# Nanobody variants against a helix-turn-helix protein

The target was a sigma factor-like helix-turn-helix DNA-binding protein.

Target sequence: MLQIPLKSVTDKLKKEVIHIDNYKKTEYMLYNYKQFKVEIKNILLEIEDIENSYRGIGAMQYSDMPKAHNTNSAIEQEVEQKEKRIEHLNRLISKKENIIKRVDNALEALTDRERKIIELRYFNKIANNRVAEKLDLAEQTTSIMNRKIIDKLSTLMFF

Starting nanobody, numbered sequentially along the chain: EVKLVESGGGLVQPGGSLRLSCAASGFTFRPFTVGWYRQTPGKQRDLVADITLSGNTNYGDSVKGRFTISRDNTKNTVYLQMNSLKPEDTAVYYCAALDILGPGTIYWGQGTQVTVSS

Predicted structure:
Amino acid sequence: MLQIPLKSVTDKLKKEVIHIDNYKKTEYMLYNYKQFKVEIKNILLEIEDIENSYRGIGAMQYSDMPKAHNTNSAIEQEVEQKEKRIEHLNRLISKKENIIKRVDNALEALTDRERKIIELRYFNKIANNRVAEKLDLAEQTTSIMNRKIIDKLSTLMFF
Amino acid sequence: EVKLVESGGGLVQPGGSLRLSCAASGFTFRPFTVGWYRQTPGKQRDLVADITLSGNTNYGDSVKGRFTISRDNTKNTVYLQMNSLKPEDTAVYYCAALDILGPGTIYWGQGTQVTVSS
Repeated sequence: MLQIPLKSVTDKLKKEVIHIDNYKKTEYMLYNYKQFKVEIKNILLEIEDIENSYRGIGAMQYSDMPKAHNTNSAIEQEVEQKEKRIEHLNRLISKKENIIKRVDNALEALTDRERKIIELRYFNKIANNRVAEKLDLAEQTTSIMNRKIIDKLSTLMFF
Repeated sequence: EVKLVESGGGLVQPGGSLRLSCAASGFTFRPFTVGWYRQTPGKQRDLVADITLSGNTNYGDSVKGRFTISRDNTKNTVYLQMNSLKPEDTAVYYCAALDILGPGTIYWGQGTQVTVSS
């Protein structure tokens, strides 16, 4: 005869889905942490190549030209396209920078042992059984510790 | 050798302006978040302003609207334009570069004194 209110069950289910989603997002960010740093380095090289291709010619030609009625000059269009591409590349850097910063800030809350587990498991992508072997721990102990660490980090990164 | 050299500090009247510069040698600023911190005697260093790799800026609450940070990657230099200076802005100002793409090392300059006094 007694029924649990549907609203209360629905709220509990939503809370569990958010927790699982944040857990998986945390693992994604940790797993790709080193890759994002490499990607930013490569994007910076691309920006440098664009700047070097047009720096002397585009800047000199643009600055030496009087403002004209015709804004469709080939030089003005080329400078504008360069600036738009650099802006796009900077937006890509900003997204990856944000992830790296959130991970770095969250790692400050970990012990040295907890950081070592994250380094081995996610940054170096070492399988759990090998992480356990390196730390002289049982596999189940390492797995429980890993889950607890990810839960802690996800709370710090997705508040 | 990695080195940050600040310049542009000094004595200024309240309401005046100063422009601080920080030049890097031994590395380039482009892959770094660079900025300025300040410290008064007996207190911790506080963020004044920083500018990220992508050009995003952050300011301390007490300096918003009065200070402007900028960077010139071709000159390997970061600038802090300080307007409407107050006695409370008196401090040693330190340039900082954060190596976010590496191990997270922070490189510090030796500091430059800014004194706002009538």

Nothing was measured here; every structure and outcome was a computed prediction.

## The CDR2 and CDR3 loops

In the first step, the binder's Thr52 to Gly variant showed better predicted binding and became the incumbent, the design to beat. In CDR2, threonine had rested against target Glu97. Glycine hardly reached it, and binder Ser54 lost its hydrogen bond to the same glutamate. These losses did not explain the gain.

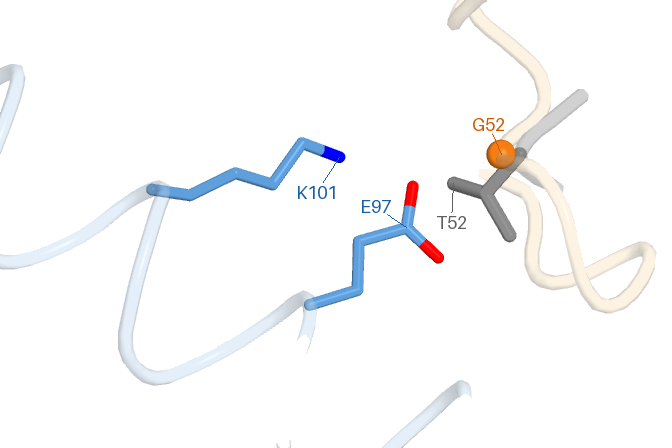
Thr52 to Gly, with the old side chain in gray, the new residue in orange and target Glu97 and Lys101 in blue. Each close-up shows one of several predicted models, with close polar atoms joined by dashes; the text goes by what most predictions agree on, which may be fewer bonds.

With Asp50 to Lys and Leu101 to Glu together, predicted binding deteriorated sharply, and both swaps were dropped. Binder Asp50 had made no lasting contact, whereas Leu101 in CDR3 had nestled against target Lys37, Ile40 and Lys41. The variant could not be placed reliably. A carboxylate may have suited isoleucine and the lysines' hydrocarbon stems poorly, but neither swap was tested alone.

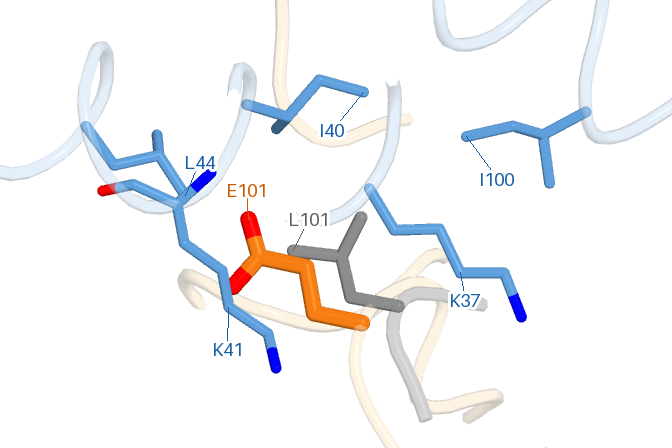
Leu101 to Glu, laid onto the earlier pose, with target Lys37, Ile40 and Lys41.

I'd call the next swap, Ile100 to Val, a loser for predicted binding. The binder's isoleucine had lain against target Ile100 and Lys101, with a backbone hydrogen bond to target Lys37. Valine, one carbon smaller, kept only the contact with target Ile100, suggesting that it underfilled the site. Isoleucine stayed.

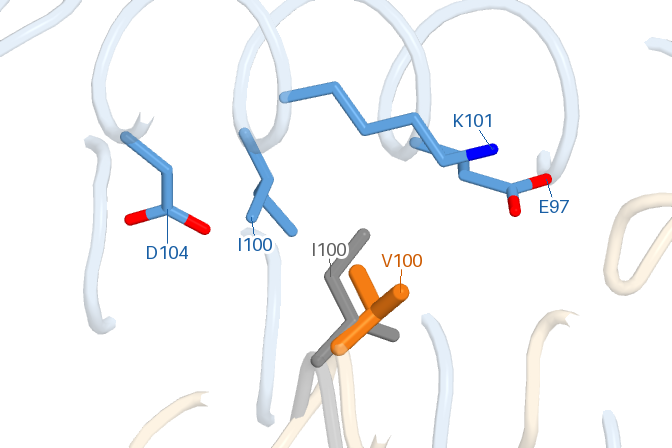
Binder Ile100 to Val, with target Glu97, Ile100, Lys101 and Asp104.

With the incumbent as the baseline, Leu53 to His greatly lowered predicted affinity and was rejected. Leucine had leaned on target Glu97 and made a backbone hydrogen bond to it. Histidine left the pose uncertain; perhaps its rigid, polar ring fitted less well than an aliphatic chain.

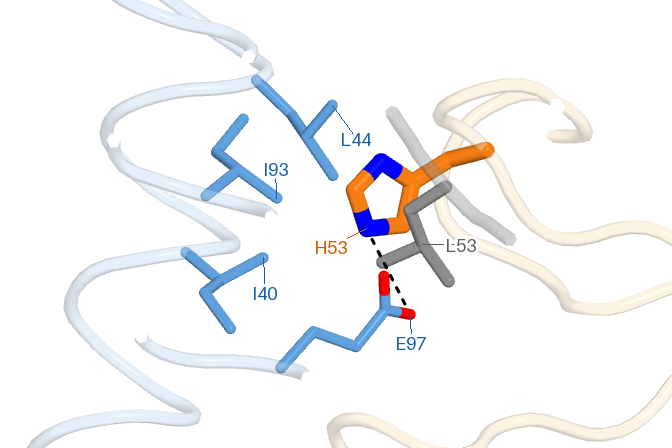
Leu53 to His, with target Ile40, Leu44, Ile93 and Glu97.

## Around target Leu44

If I had to sum up the prediction for Pro31 to Met in a word, it'd be better, and the swap was kept. Both residues only grazed target Leu44, so the contacts offered no clear reason. Removing proline's backbone constraint may have let CDR1 settle differently.

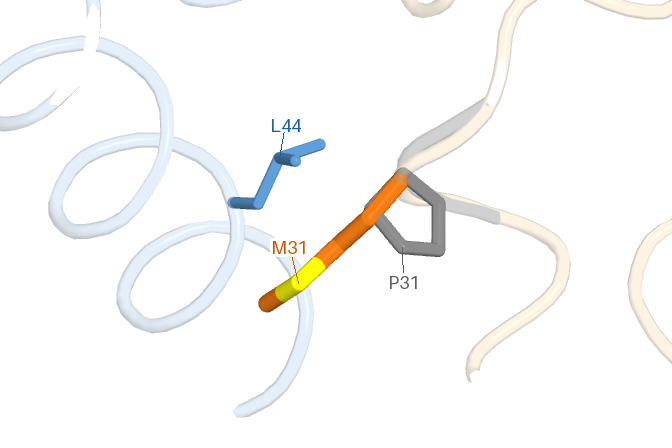
Pro31 to Met beside target Leu44.

The variant combining Met31 to Pro with Leu101 to Phe showed far poorer predicted binding, and the incumbent stood. No dependable pose emerged. Restoring proline undid the previous gain, while an aromatic ring may also have fitted badly where leucine had met target Lys37, Ile40 and Lys41.

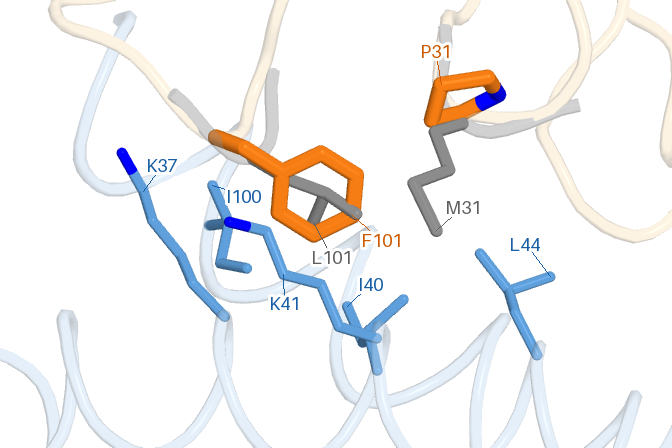
Leu101 to Phe and Met31 to Pro, with target Lys37, Ile40, Lys41 and Leu44.

## The polar positions of CDR1 and CDR2

For the Ser54 to Asp variant, modelled binding deteriorated severely, so serine remained. Both side chains sat against target Asn90, Ile93 and Ser94, and aspartate even added a hydrogen bond to Ser94. However, it brought a negative charge close to target Glu97, and that repulsion probably outweighed the new bond.

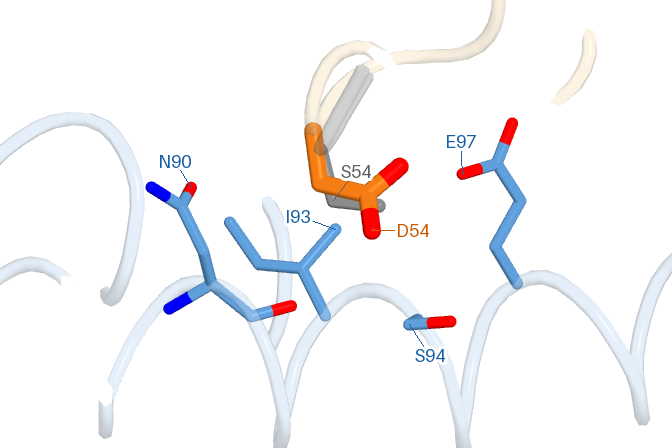
Ser54 to Asp, with target Asn90, Ile93, Ser94 and Glu97.

I'd count Arg30 to Ser as a loss for expected binding, and it was not kept. Arginine had formed a salt bridge with target Glu51, whereas the short, uncharged serine merely brushed target Leu44. Binder Ile100 picked up a contact with target Glu97, apparently too little to compensate.

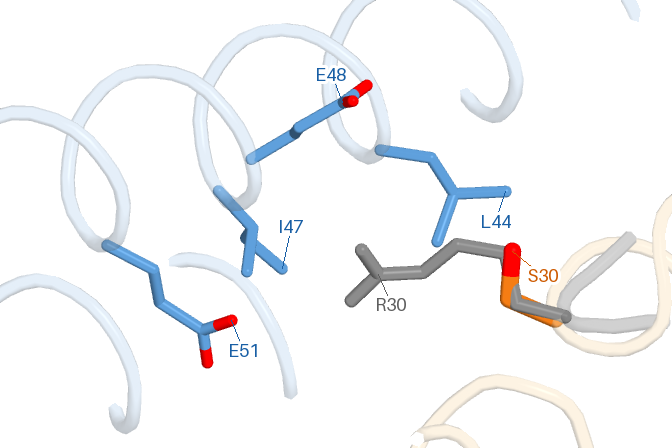
Arg30 to Ser, with target Leu44, Ile47, Glu48 and Glu51.

Against the incumbent, Asn56 to Lys left predicted affinity near baseline and was not adopted. Asparagine had only skimmed target Ser94, Glu97 and Lys101, and lysine skimmed just Ser94. The new positive charge formed no salt bridge, so little seemed to be gained or lost.

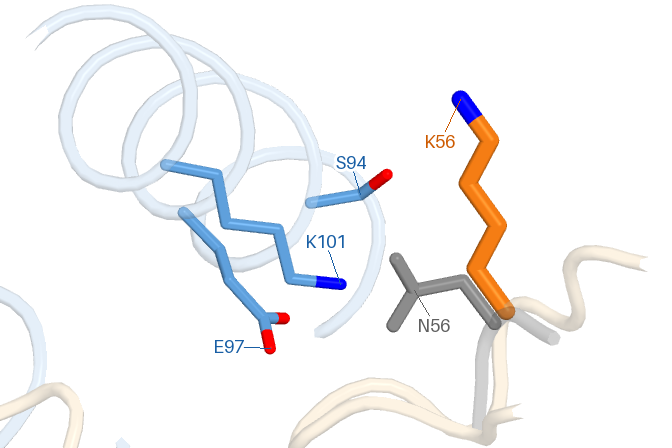
Asn56 to Lys, with target Ser94, Glu97 and Lys101.

In a word, the prediction for Thr33 to Ile with Ser54 to Gly was better, and both entered the incumbent. Binder position 33 traded a hydrogen bond to target Glu97 for packing against Glu97 and Lys101, plausibly along their hydrocarbon stems. Glycine gave up serine's close fit against target Asn90, Ile93 and Ser94, and binder Leu53 stopped pressing on target Glu97. This step could not apportion the gain between the swaps.

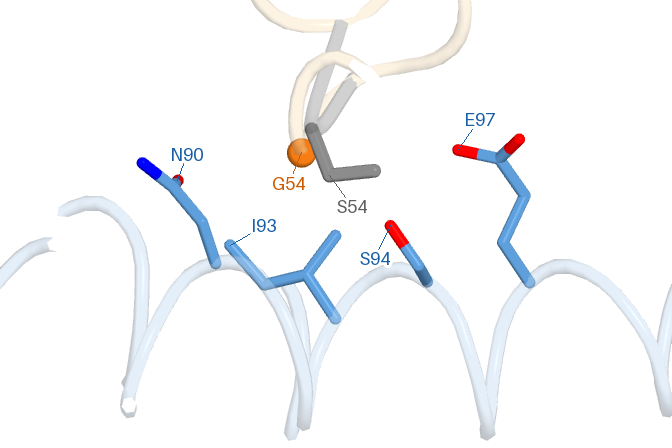
Ser54 to Gly, with target Asn90, Ile93, Ser94 and Glu97.

The Arg30 to Gln and Asn58 to Ile variant showed poorer computed binding and was set aside. Glutamine lost the salt bridge to target Glu51 and made only glancing contact with target Leu44. Binder position 58 hardly reached target Lys101 with either residue. Given the earlier serine result at position 30, the missing charge was the likelier cause, though this step did not isolate it.

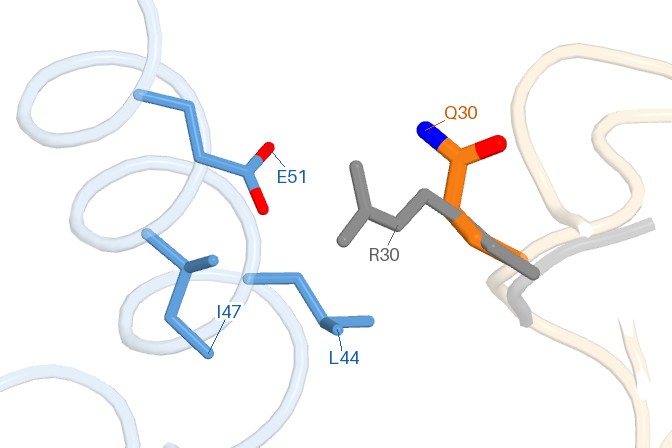
Arg30 to Gln, with target Leu44, Ile47 and Glu51.

## The flanks of CDR1 and CDR3

For Phe29 to Ile with Thr105 to Pro, predicted binding fell steeply, and the incumbent held. Neither original residue had consistently touched the target, and the variant had no trustworthy pose, so contacts could not explain the fall. Either swap might have altered the shape of its loop.

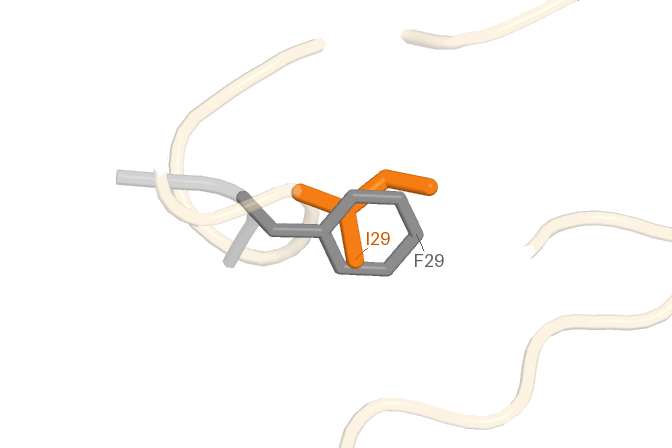
Phe29 to Ile, with no target residue close enough to be drawn.

I'd call Thr28 to Arg with Phe29 to Val roughly neutral for predicted binding, and neither was carried forward. Arginine made a salt bridge to target Glu48 where threonine had lacked a steady partner, while binder position 29 still had none. Binder Met31 shifted its packing from target Lys41 to Leu44. The bridge may have been worth little, or the other changes may have cancelled it.

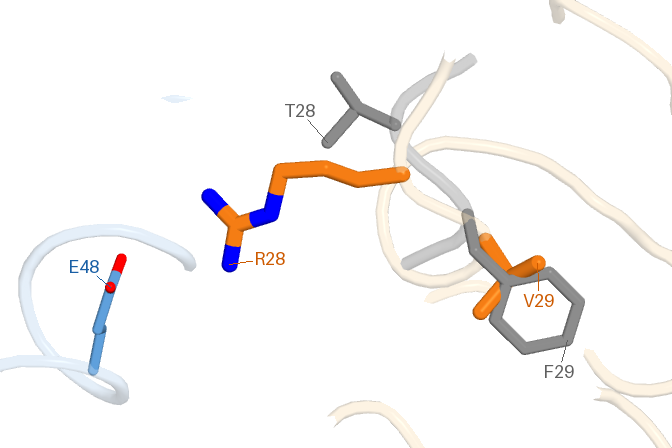
Thr28 to Arg and Phe29 to Val, with target Glu48.

## The hydrophobic pair in CDR3

Relative to the incumbent, Leu101 to Gly lowered modelled affinity drastically and was rejected. It removed the side chain that had covered target Lys37, Ile40 and Lys41, and no reliable pose remained. Unlike the earlier swaps here, this one came alone, making it the clearest sign that leucine served as an anchor.

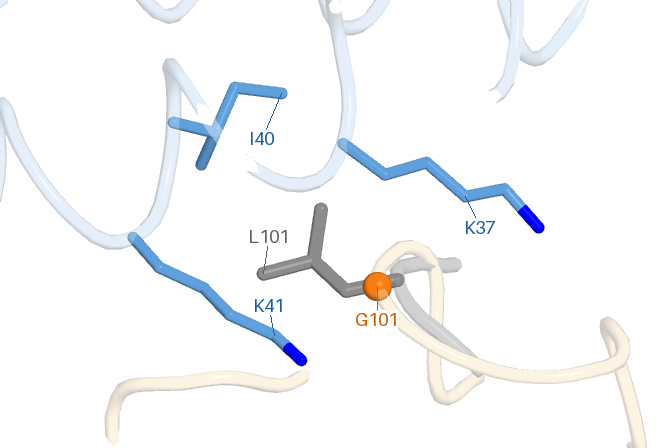
Leu101 to Gly, with target Lys37, Ile40 and Lys41.

Summed up briefly, the prediction for binder Ile100 to Trp was much worse, so isoleucine stayed. Tryptophan still met target Ile100 and Lys101 and also reached Ile40 and Glu97, but the backbone hydrogen bond to target Lys37 disappeared. Binder Ile33 lost its packing against target Glu97 and Lys101, binder Met31 moved from target Lys41 to Leu45, and binder Gly54 gained a backbone hydrogen bond to target Ser94. The bulky ring probably shifted how the loops sat, at a cost the new contacts could not repay.

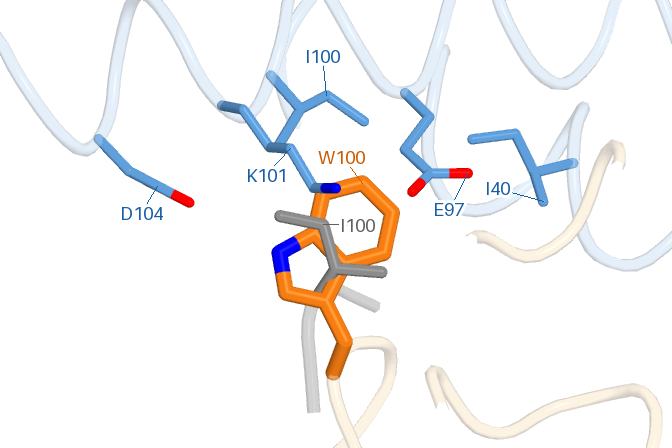
Binder Ile100 to Trp, with target Ile40, Glu97, Ile100 and Lys101.

## The whole interface

The best design of the series carried Pro31 to Met, Thr33 to Ile, Thr52 to Gly and Ser54 to Gly. Its predicted binding was far better than that of the start, and its interface was modelled with confidence.

Final sequence: EVKLVESGGGLVQPGGSLRLSCAASGFTFRMFIVGWYRQTPGKQRDLVADIGLGGNTNYGDSVKGRFTISRDNTKNTVYLQMNSLKPEDTAVYYCAALDILGPGTIYWGQGTQVTVSS

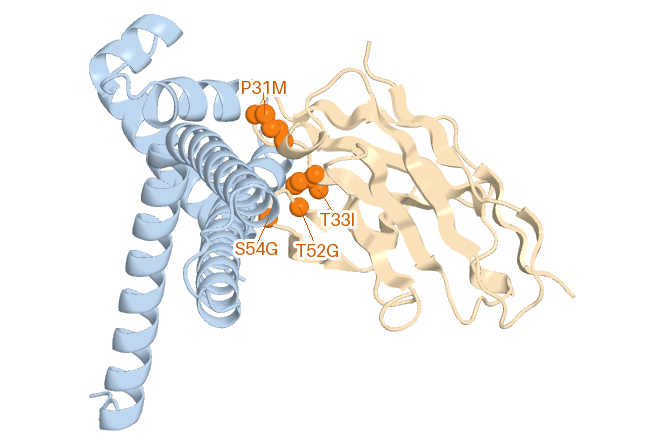
The final complex, with the target in pale blue, the binder in pale orange and side chains that differ from the start as orange spheres.

The predictions favored an aliphatic pair in the binder's CDR3: Leu101 against target Lys37, Ile40 and Lys41, and Ile100 against target Ile100 and Lys101. Backbone hydrogen bonds from binder Ile100 and Gly102 to target Lys37 accompanied that packing. In CDR1, they favored a long, positive Arg30 reaching target Glu51, and methionine over proline at 31. Around target Glu97, they preferred binder Gly52 and Leu53, the latter with its backbone hydrogen bond, along with Ile33 and Gly54, which were tested only together.

They disfavored shrinking binder position 100 to valine or enlarging it to tryptophan, stripping the side chain from 101, removing the charge at 30, placing histidine at 53, and putting a negative charge at 54 beside target Glu97.